# Editing a minibinder against a pyrroline-5-carboxylate reductase domain protein

The target is a eukaryotic pyrroline-5-carboxylate reductase catalytic N-terminal domain-containing protein.

Target sequence: MSVADAIKNTDVIIVAVPSVHDDAGIKTVADSLLGPNAAGKVIIDTTNPLNSYPNLEVRWREGTSAGEVLAAALPNSVVYKAFNTVGVEHMSHPDGSLITGQQLSMLFCGGPERLEEVEEVISAVGFDPAYVGPIRYARNLEAMAELWLHLGVPGAGTAHKWGRNFHFQALRKPPQ

Starting binder: MKLQLFIAVQVTVNGRTRDFVYALTIDDDGRATLRRLKRPPRPSDLPRVVILFNFDFTEDDLR

Predicted starting complex, target first:
Amino acid sequence: MSVADAIKNTDVIIVAVPSVHDDAGIKTVADSLLGPNAAGKVIIDTTNPLNSYPNLEVRWREGTSAGEVLAAALPNSVVYKAFNTVGVEHMSHPDGSLITGQQLSMLFCGGPERLEEVEEVISAVGFDPAYVGPIRYARNLEAMAELWLHLGVPGAGTAHKWGRNFHFQALRKPPQ
Amino acid sequence: MKLQLFIAVQVTVNGRTRDFVYALTIDDDGRATLRRLKRPPRPSDLPRVVILFNFDFTEDDLR
């Protein structure tokens, strides 16, 4: 069974490949890895488009993002960005002890078509889905991933070091 | 919690690409099983979600 067959026979495609360096690299992911079977699918970009250690800074700046470039390369797909602001430790075993009585938040953007399907996937992984808006907000999520790495990874950037056991949590009151 | 999905891995070694597809099932007890798929399951049994990984190695990367 091939990758192309797996894409053809599913509805939601989570892209967990290593980040690429430029728009051409993103187009290769769209055209070669995802291919024509991505048409009509939900695509969830999980990538963090950062330059090399120790800088680990977002490569796309000034009014764009890797998520937005991917969405533009897949005009017949519904593109989201999710799972990019958590450490691998919390992806496998979300540490609910960081906050009593709540799942860890997963901020995500994209769509808004087929939003409920993406929320179902995020919930099934064990997170509380926190939709922030259309793919334009990939800029903000990619920047949050940079901040996460600078706080958590020794030697990365110049941020104060928190270690890896923390999470960006969205605490919100219900709308009135 | 019952979750079923594909995990699809594309591995390239010195320009040669191979595909590996697995069915991951997480049962209500949280136990995970992973089975390699050689053939697509029946359309009615297909999971809705696939996770894509890729890896690209040269001979130098394998030392």
């Amino acid at each position: 069974m091939s990758v192309a067959d797996a894409i053809k026979n599913t509805d939601v495609i989570i892209v967990a490949v290593p980040s690429v360096h430029d728009d051409a690299g993103i187009k290769t992911v769209a055209d070669s890895l995802l291919g024509p079977n991505a048409a009509g699918k939900v695509i969830i970009d999980t990538t963090n488009p950062l330059n090399s250690y120790p800088n680990l800074e977002v490569r796309w700046r000034e009014g764009t993002s890797a998520g937005e470039v991917l969405a533009a390369a897949l005009p017949n797909s519904v593109v989201y960005k999710a799972f990019n602001t958590v450490g691998v430790e919390h992806m496998s075993h979300p540490d609910g002890s960081l906050i009593t009585g709540q799942q860890l938040s997963m901020l995500f953007c994209g769509g808004p078509e087929r939003l409920e399907e993406v929320e179902e996937v995020i919930s099934a992984v064990g997170f509380d889905p926190a939709y922030v808006g259309p793919i334009r907000y990939a800029r903000n999520l990619e920047a949050m991933a940079e901040l996460w790495l600078h706080l958590g990874v020794p030697g990365a950037g110049t941020a104060h070091k928190w270690g890896r056991n923390f999470h960006f949590q969205a605490l919100r009151k219900p709308p009135q | 919690m019952k979750l079923q999905l594909f995990i699809a891995v594309q591995v390239t070694v010195n320009g040669r690409t191979r595909d590996f597809v697995y069915a991951l099932t997480i049962d209500d007890d949280g136990r995970a099983t992973l089975r390699r798929l050689k053939r697509p399951p029946r359309p009615s049994d297909l999971p809705r979600v696939v996770i894509l990984f890729n890896f690209d190695f040269t001979e130098d990367d394998l030392r």

Every structure and every effect on binding described here comes from computational prediction, not from measurement.

## The binder's pairing strand and its surroundings

What verdict would you give a binder with glutamate in place of Leu46 and isoleucine in place of Val50?

Prediction: Unfavourable; binding falls far below that of the parent, the best design so far. Only improvements are carried forward. Ile50 keeps valine's contacts, including backbone hydrogen bonds pairing the binder's fourth strand with target Val12 and Ile14, but binder Phe6 loses target Met1 and Ala6. Crowding is plausible, though Glu46, brushing the acidic target Asp11, may share the blame.

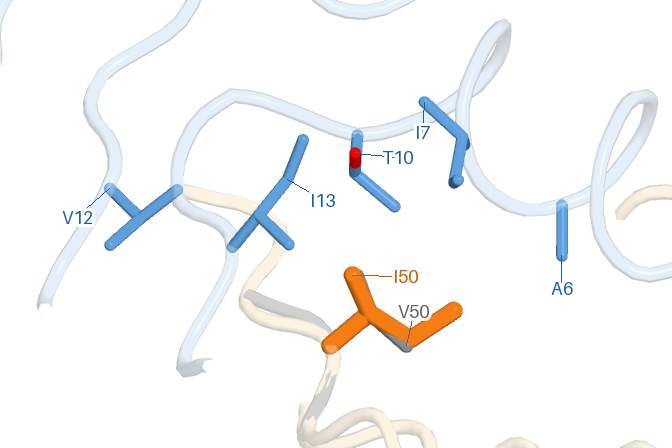
Isoleucine (orange) in place of Val50 (gray), with target Ala6, Thr10 and Ile13 among the blue residues. Here and below, any dashes link polar atoms that lie close in one sampled model; the discussion ignores those that don't recur across predictions.

Do phenylalanine in place of binder Met1 and arginine in place of Leu3 weaken or strengthen binding?

Prediction: They weaken it. Both old residues graze target Ala124, and neither replacement keeps a lasting contact. Such faint contacts explain little.

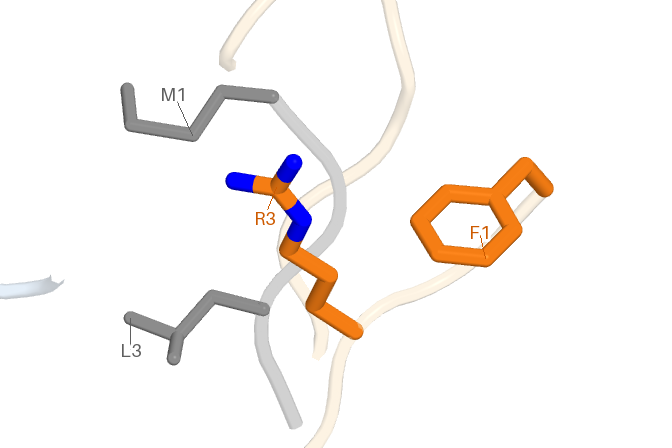
Phenylalanine in place of binder Met1 and arginine in place of Leu3, with the old binder overlaid on the new pose and no target residue near enough to draw.

Does the binder hold on more strongly with tryptophan in place of Phe6, leucine in place of Ala8, and aspartate in place of both Pro40 and Phe53?

Prediction: No, binding gets much weaker, and the variant cannot be placed reliably. In the parent, these residues lie against target Met1, Val3, Ala6, Thr10 and Ala16. That largely nonpolar surface may reject the added bulk, the charges or both.

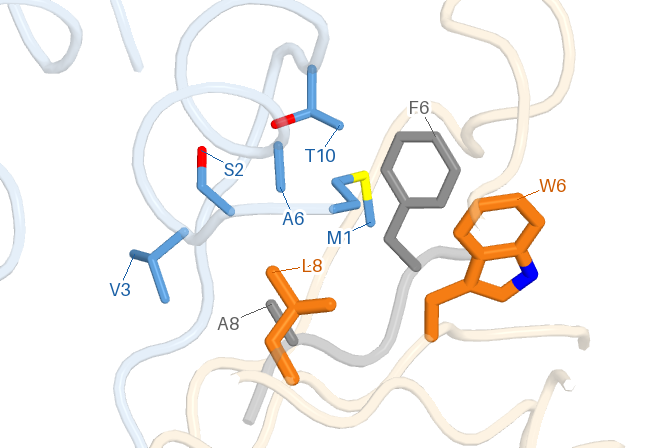
Leucine in place of Ala8 and tryptophan in place of Phe6, with target Met1, Val3, Ala6 and Thr10.

How would you judge phenylalanine in place of Leu37 and glutamate in place of Arg48?

Prediction: Unfavourable; binding drops sharply, leaving no trustworthy bound arrangement. The parent's Leu37 touches target Met1, while its Arg48 forms salt bridges with target Asp11 and Glu117. Reversing that charge probably turns attraction into repulsion, although neither edit is tested alone.

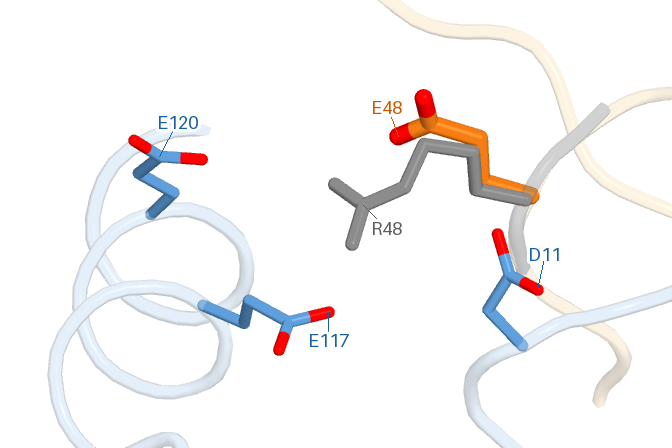
Glutamate in place of Arg48, with target Asp11, Glu117 and Glu120.

Does alanine in place of Val50 weaken or strengthen binding?

Prediction: It strengthens binding, and this variant becomes the parent. Alanine gives up target Ala6 and Ile13 but keeps Thr10 and the backbone bonds to Val12 and Ile14. A smaller side chain may let the paired strands settle together more comfortably.

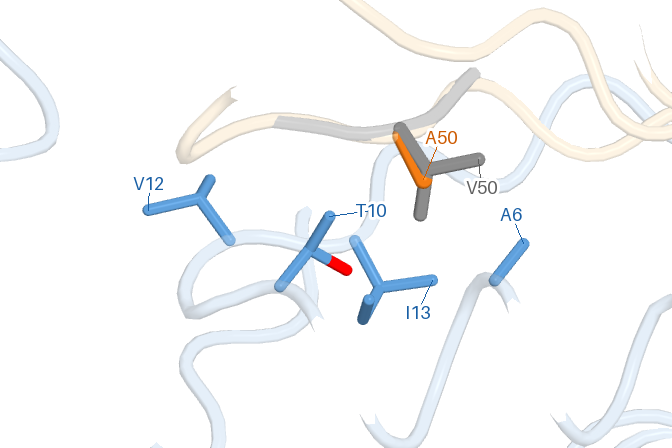
Alanine in place of Val50, with target Ala6, Thr10, Val12 and Ile13.

Does the grip tighten with glutamate in place of Phe6, alanine in place of Val9, isoleucine in place of Leu52 and leucine in place of Asn54?

Prediction: No, binding gets far weaker. Glu6 retains target Thr10 but loses Met1 and Ala6, and Ile52 trades target Ile7 for Val3. Leu54 gains target Leu33 as binder Gln10 loses it, while Ala9 still grazes target Val3. Losing the aromatic ring is one likely cost.

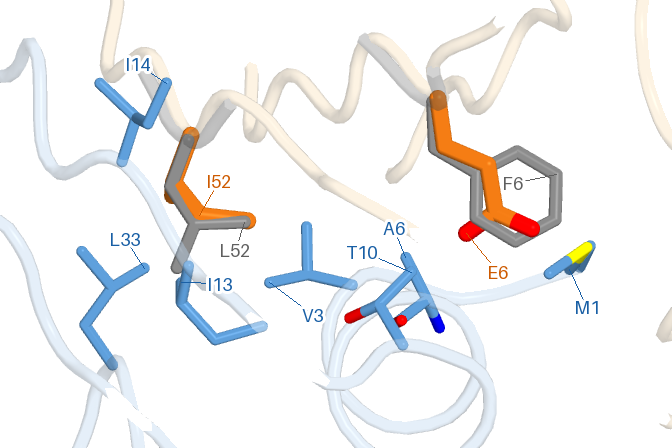
Isoleucine in place of Leu52 and glutamate in place of Phe6, with target Met1, Val3, Thr10, Ile13 and Leu33.

What is your verdict on tyrosine in place of Leu52?

Prediction: Unfavourable; binding goes down. Leucine nestles among target Ile7, Ile13 and Leu33. Tyrosine keeps Leu33 and the backbone bonds but exchanges the isoleucines for target Val3 and Val17, suggesting that its larger, polar-tipped ring fits the original site poorly.

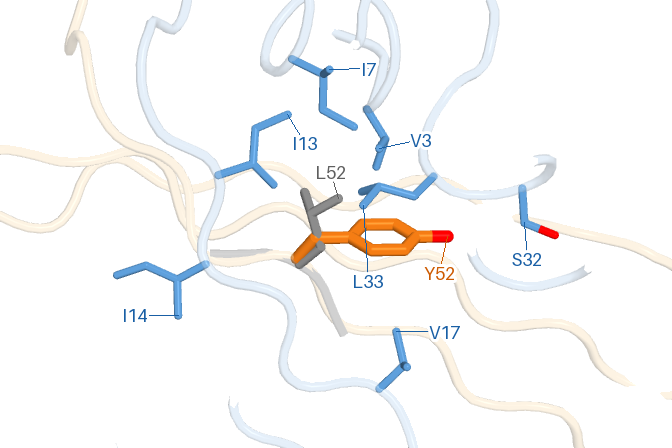
Tyrosine in place of Leu52, with target Val3, Ile7, Ile13, Val17 and Leu33.

## Around the target's N-terminus and first helix

Do alanine in place of Val21 and serine in place of Leu46 weaken or strengthen binding?

Prediction: They weaken it greatly. Val21 covers target Met1, Ser2 and Ala6, whereas alanine reaches only Met1. Serine replaces leucine's packing against target Asn9 with a hydrogen bond to its backbone, which seems insufficient to repay the lost nonpolar contact.

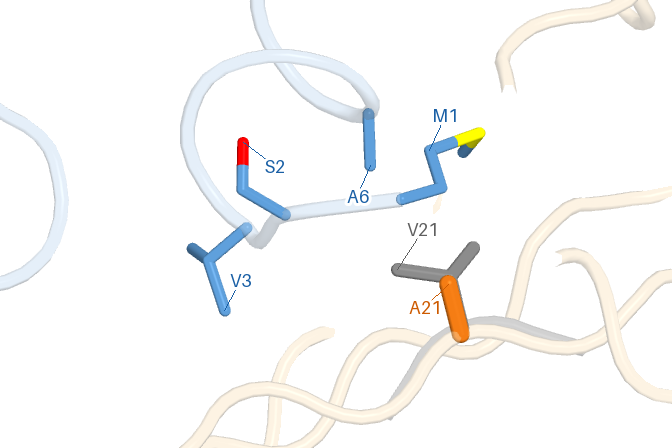
Alanine in place of Val21, with target Met1, Ser2, Val3 and Ala6.

Does valine in place of Asp19 strengthen the binder's hold?

Prediction: No, binding gets much weaker, and the binder's position becomes uncertain. Aspartate rests against target Ser2 and Val3 and hydrogen-bonds to the Val3 backbone, possibly capping the start of the helix. Valine's side chain cannot make that bond.

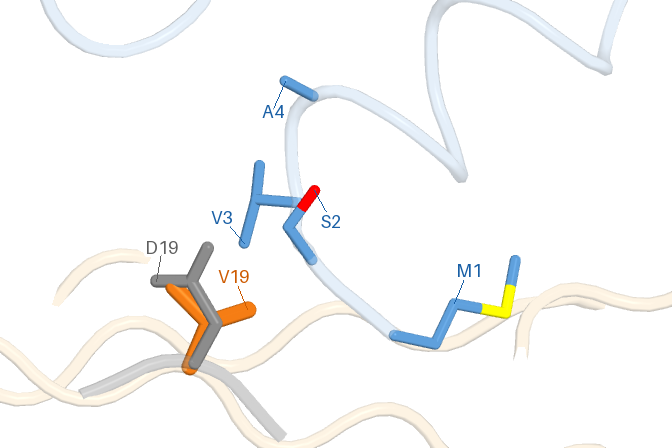
Valine in place of Asp19, overlaid on the parent's pose, with target Met1, Ser2, Val3 and Ala4.

How would you rate methionine in place of Leu3, isoleucine in place of Phe6, tyrosine in place of Leu37 and glutamate in place of Ala50?

Prediction: Unfavourable; binding falls steeply, with no dependable complex. The parent's Phe6 and Leu37 both touch target Met1, and its Ala50 sits against target Thr10. Burying a charge at position 50 could be costly, but the edits cannot be separated.

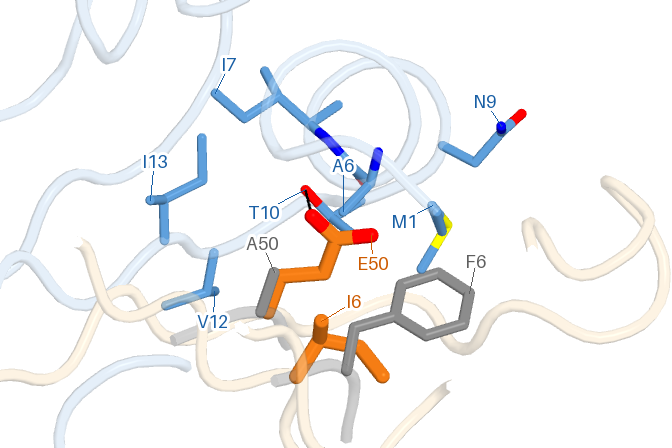
Glutamate in place of Ala50 and isoleucine in place of Phe6, with target Met1, Ala6, Thr10 and Ile13.

Does alanine in place of Pro41 weaken or strengthen binding?

Prediction: It weakens binding. Alanine makes fuller contact with target Met1 than proline does, so contacts do not explain the loss. Proline's rigidity may help shape this binder loop.

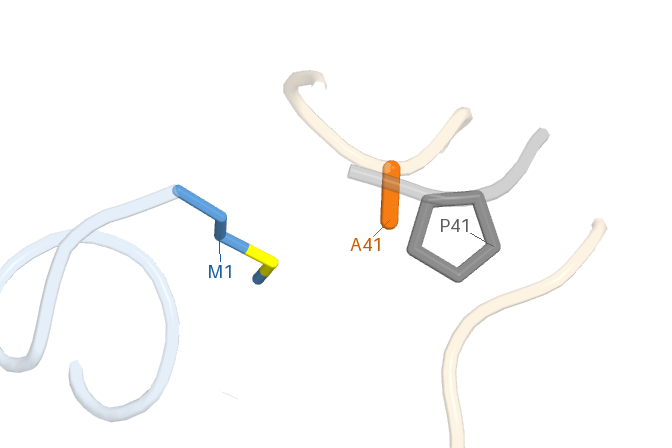
Alanine in place of Pro41, with target Met1.

## The paired strands and adjoining loop

Does lysine in place of Ala50 strengthen how the binder holds on?

Prediction: No, binding gets far weaker, and no reliable placement emerges. Alanine fits against target Thr10, right where the backbones pair. A long, charged side chain probably has too little room there.

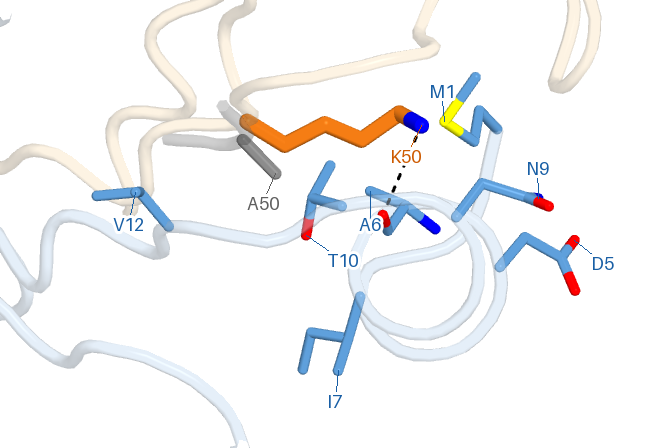
Lysine in place of Ala50, with target Ala6, Ile7, Thr10 and Val12.

What verdict would you give methionine in place of Asp19, serine in place of Leu46, histidine in place of Pro47 and tryptophan in place of Ala50?

Prediction: Unfavourable; binding plunges, and the new contacts are uncertain. The edits remove the aspartate that bonds to target Val3, alter the loop beside target Asn9 and Thr10, and greatly enlarge position 50. Earlier single edits make the first and last changes likely suspects.

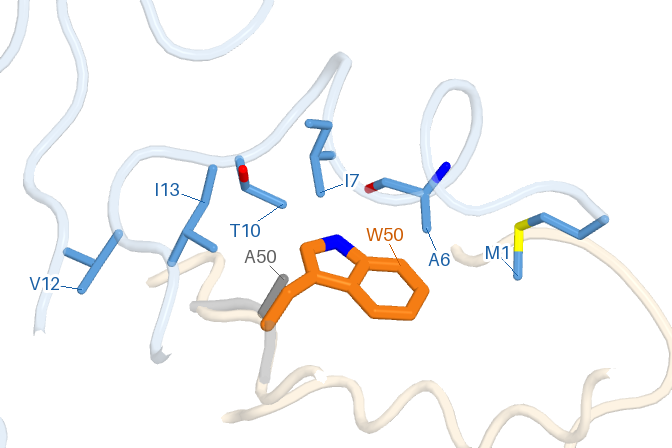
Tryptophan in place of Ala50, with target Ala6, Ile7, Thr10 and Ile13.

Does alanine in place of Val49 weaken or strengthen binding?

Prediction: It weakens binding. Valine leans on target Ile14, whereas alanine touches target Val12 instead, and binder Val21 loses target Ala6. Valine's branched side chain probably offers both better coverage and a steadier strand.

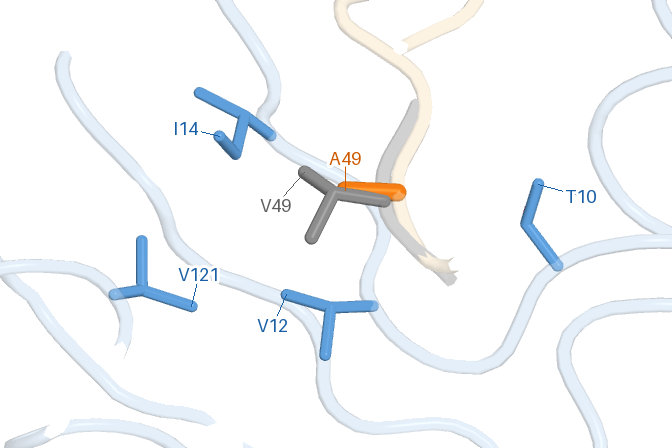
Alanine in place of Val49, with target Thr10, Val12, Ile14 and Val121.

Do valine in place of Pro41 and isoleucine in place of Leu46 strengthen the hold?

Prediction: No, binding stays roughly level, and the parent is retained. Ile46 preserves the contact with target Asn9. Binder residues 38, 40 and 41 lose interactions with target Met1, and Arg48 loses a salt bridge to target Glu120, so these appear dispensable or compensated here.

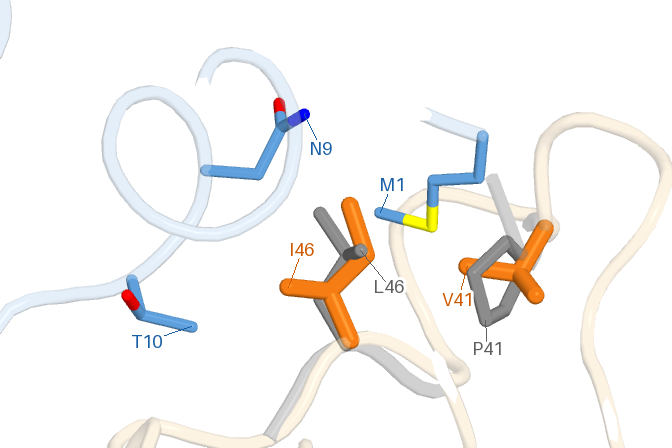
Isoleucine in place of Leu46 and valine in place of Pro41, with target Met1, Asn9 and Thr10.

How would you judge tyrosine in place of Phe6, isoleucine in place of Val49, alanine in place of Ile51 and glutamate in place of Leu52?

Prediction: Unfavourable; binding drops greatly, with no convincing fit. The parent's Val49 and Ile51 cover target Ile14, its Leu52 meets target Ile7, Ile13 and Leu33, and its Phe6 rests on the first helix. Trimming this nonpolar surface and adding charge may both hurt.

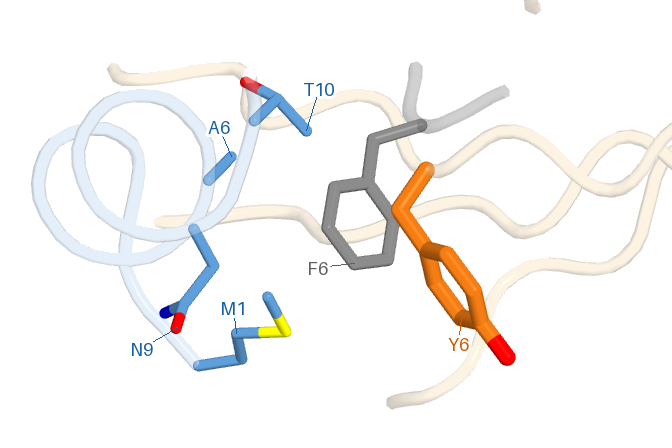
Tyrosine in place of Phe6, overlaid on the parent's pose, with target Met1, Ala6, Asn9 and Thr10.

## The binder's first strand and the interface rim

Does binding weaken or strengthen with phenylalanine in place of Leu3, leucine in place of Pro40, methionine in place of Phe53 and threonine in place of Asn54?

Prediction: It strengthens, making this variant the parent. Phe3 settles against target Ala124, which leucine only skims. Leu40 adds target Asn9 to Met1, and Thr54 adds target Leu33 to Val17, while Met53 loosens contact with target Ala16. Broader packing may explain the gain, though no single edit can claim it.

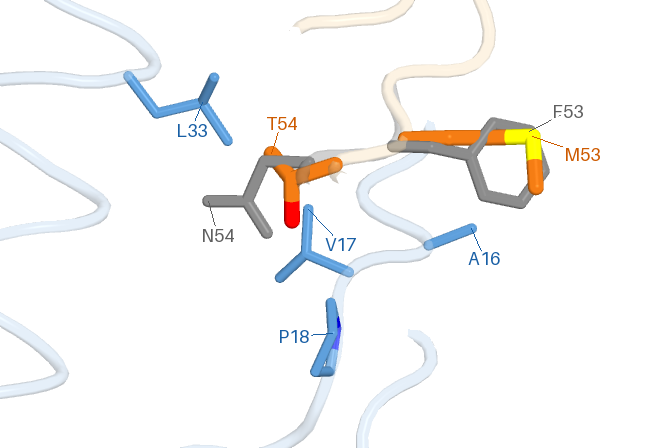
Threonine in place of Asn54 and methionine in place of Phe53, with target Ala16, Val17, Pro18 and Leu33.

Do alanine in place of Leu5 and proline in place of Ala32 strengthen the binder's hold?

Prediction: Yes, binding strengthens, and both edits join the parent. Neither position has a lasting target contact before or after, although binder Ala50 now reaches target Ala6. The effect may be indirect, through the binder's own fold.

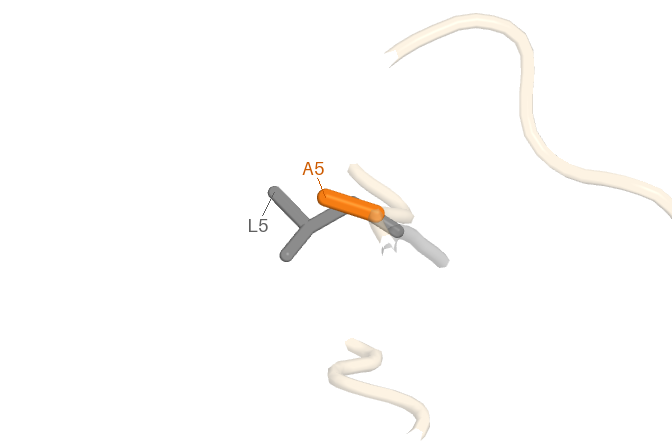
Alanine in place of Leu5, with no target residue near enough to draw.

What verdict would you give tyrosine in place of Phe6 and isoleucine in place of Leu40?

Prediction: Unfavourable; binding goes down. Tyr6 keeps target Met1, Ala6 and Thr10, and Ile40 adds target Asp5. Elsewhere, binder Arg48 loses its salt bridges to target Glu117 and Glu120, perhaps reflecting a shift that either edit could cause.

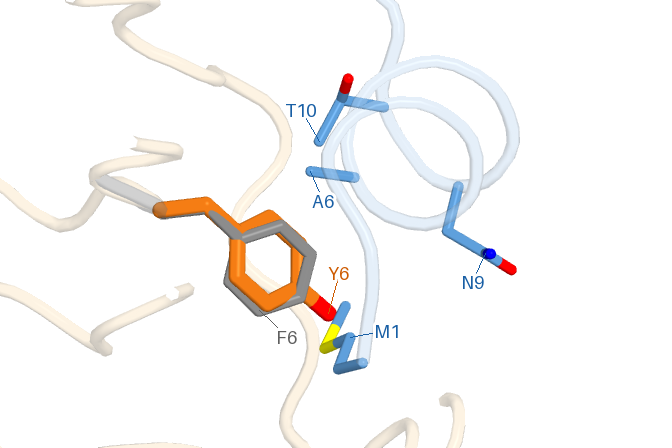
Tyrosine in place of Phe6, with target Met1, Ala6, Asn9 and Thr10.

## The whole interface

The best design carries Phe3, Ala5, Pro32, Leu40, Ala50, Met53 and Thr54, and is predicted to bind far better than the start, with a confidently modelled interface.

Final binder: MKFQAFIAVQVTVNGRTRDFVYALTIDDDGRPTLRRLKRLPRPSDLPRVAILMTFDFTEDDLR

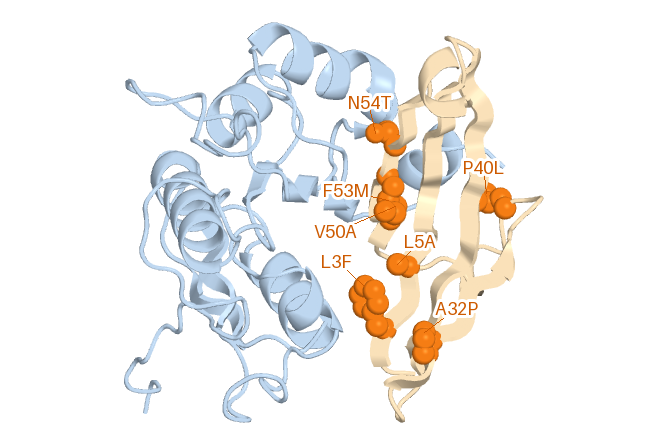
The final complex, with the target pale blue, the binder pale orange and side chains that differ from the start as orange spheres.

The predictions favour a binder strand whose residues 48, 50 and 52 pair with the target backbone from Asp11 to Ala16. Along it, they prefer arginine at 48 facing target Asp11, Glu117 and Glu120, branched nonpolar residues at 49 and 51 over target Ile14, a small alanine at 50, and leucine at 52 among target Ile7, Ile13 and Leu33.

Around the target's N-terminus, they favour the binder's hydrogen-bonding Asp19, nonpolar Phe6 and Val21, and proline over alanine at 41. Binder Phe3, Leu40 and Thr54 extend the packing, though their support comes only from a combined variant, as does that for Ala5 and Pro32.

Single edits argue against lysine at 50, valine at 19, tyrosine at 52 and alanine at 49. Combined edits also caution against other bulky or charged residues at 50, acidic residues at 48 or 52, and replacing Phe6.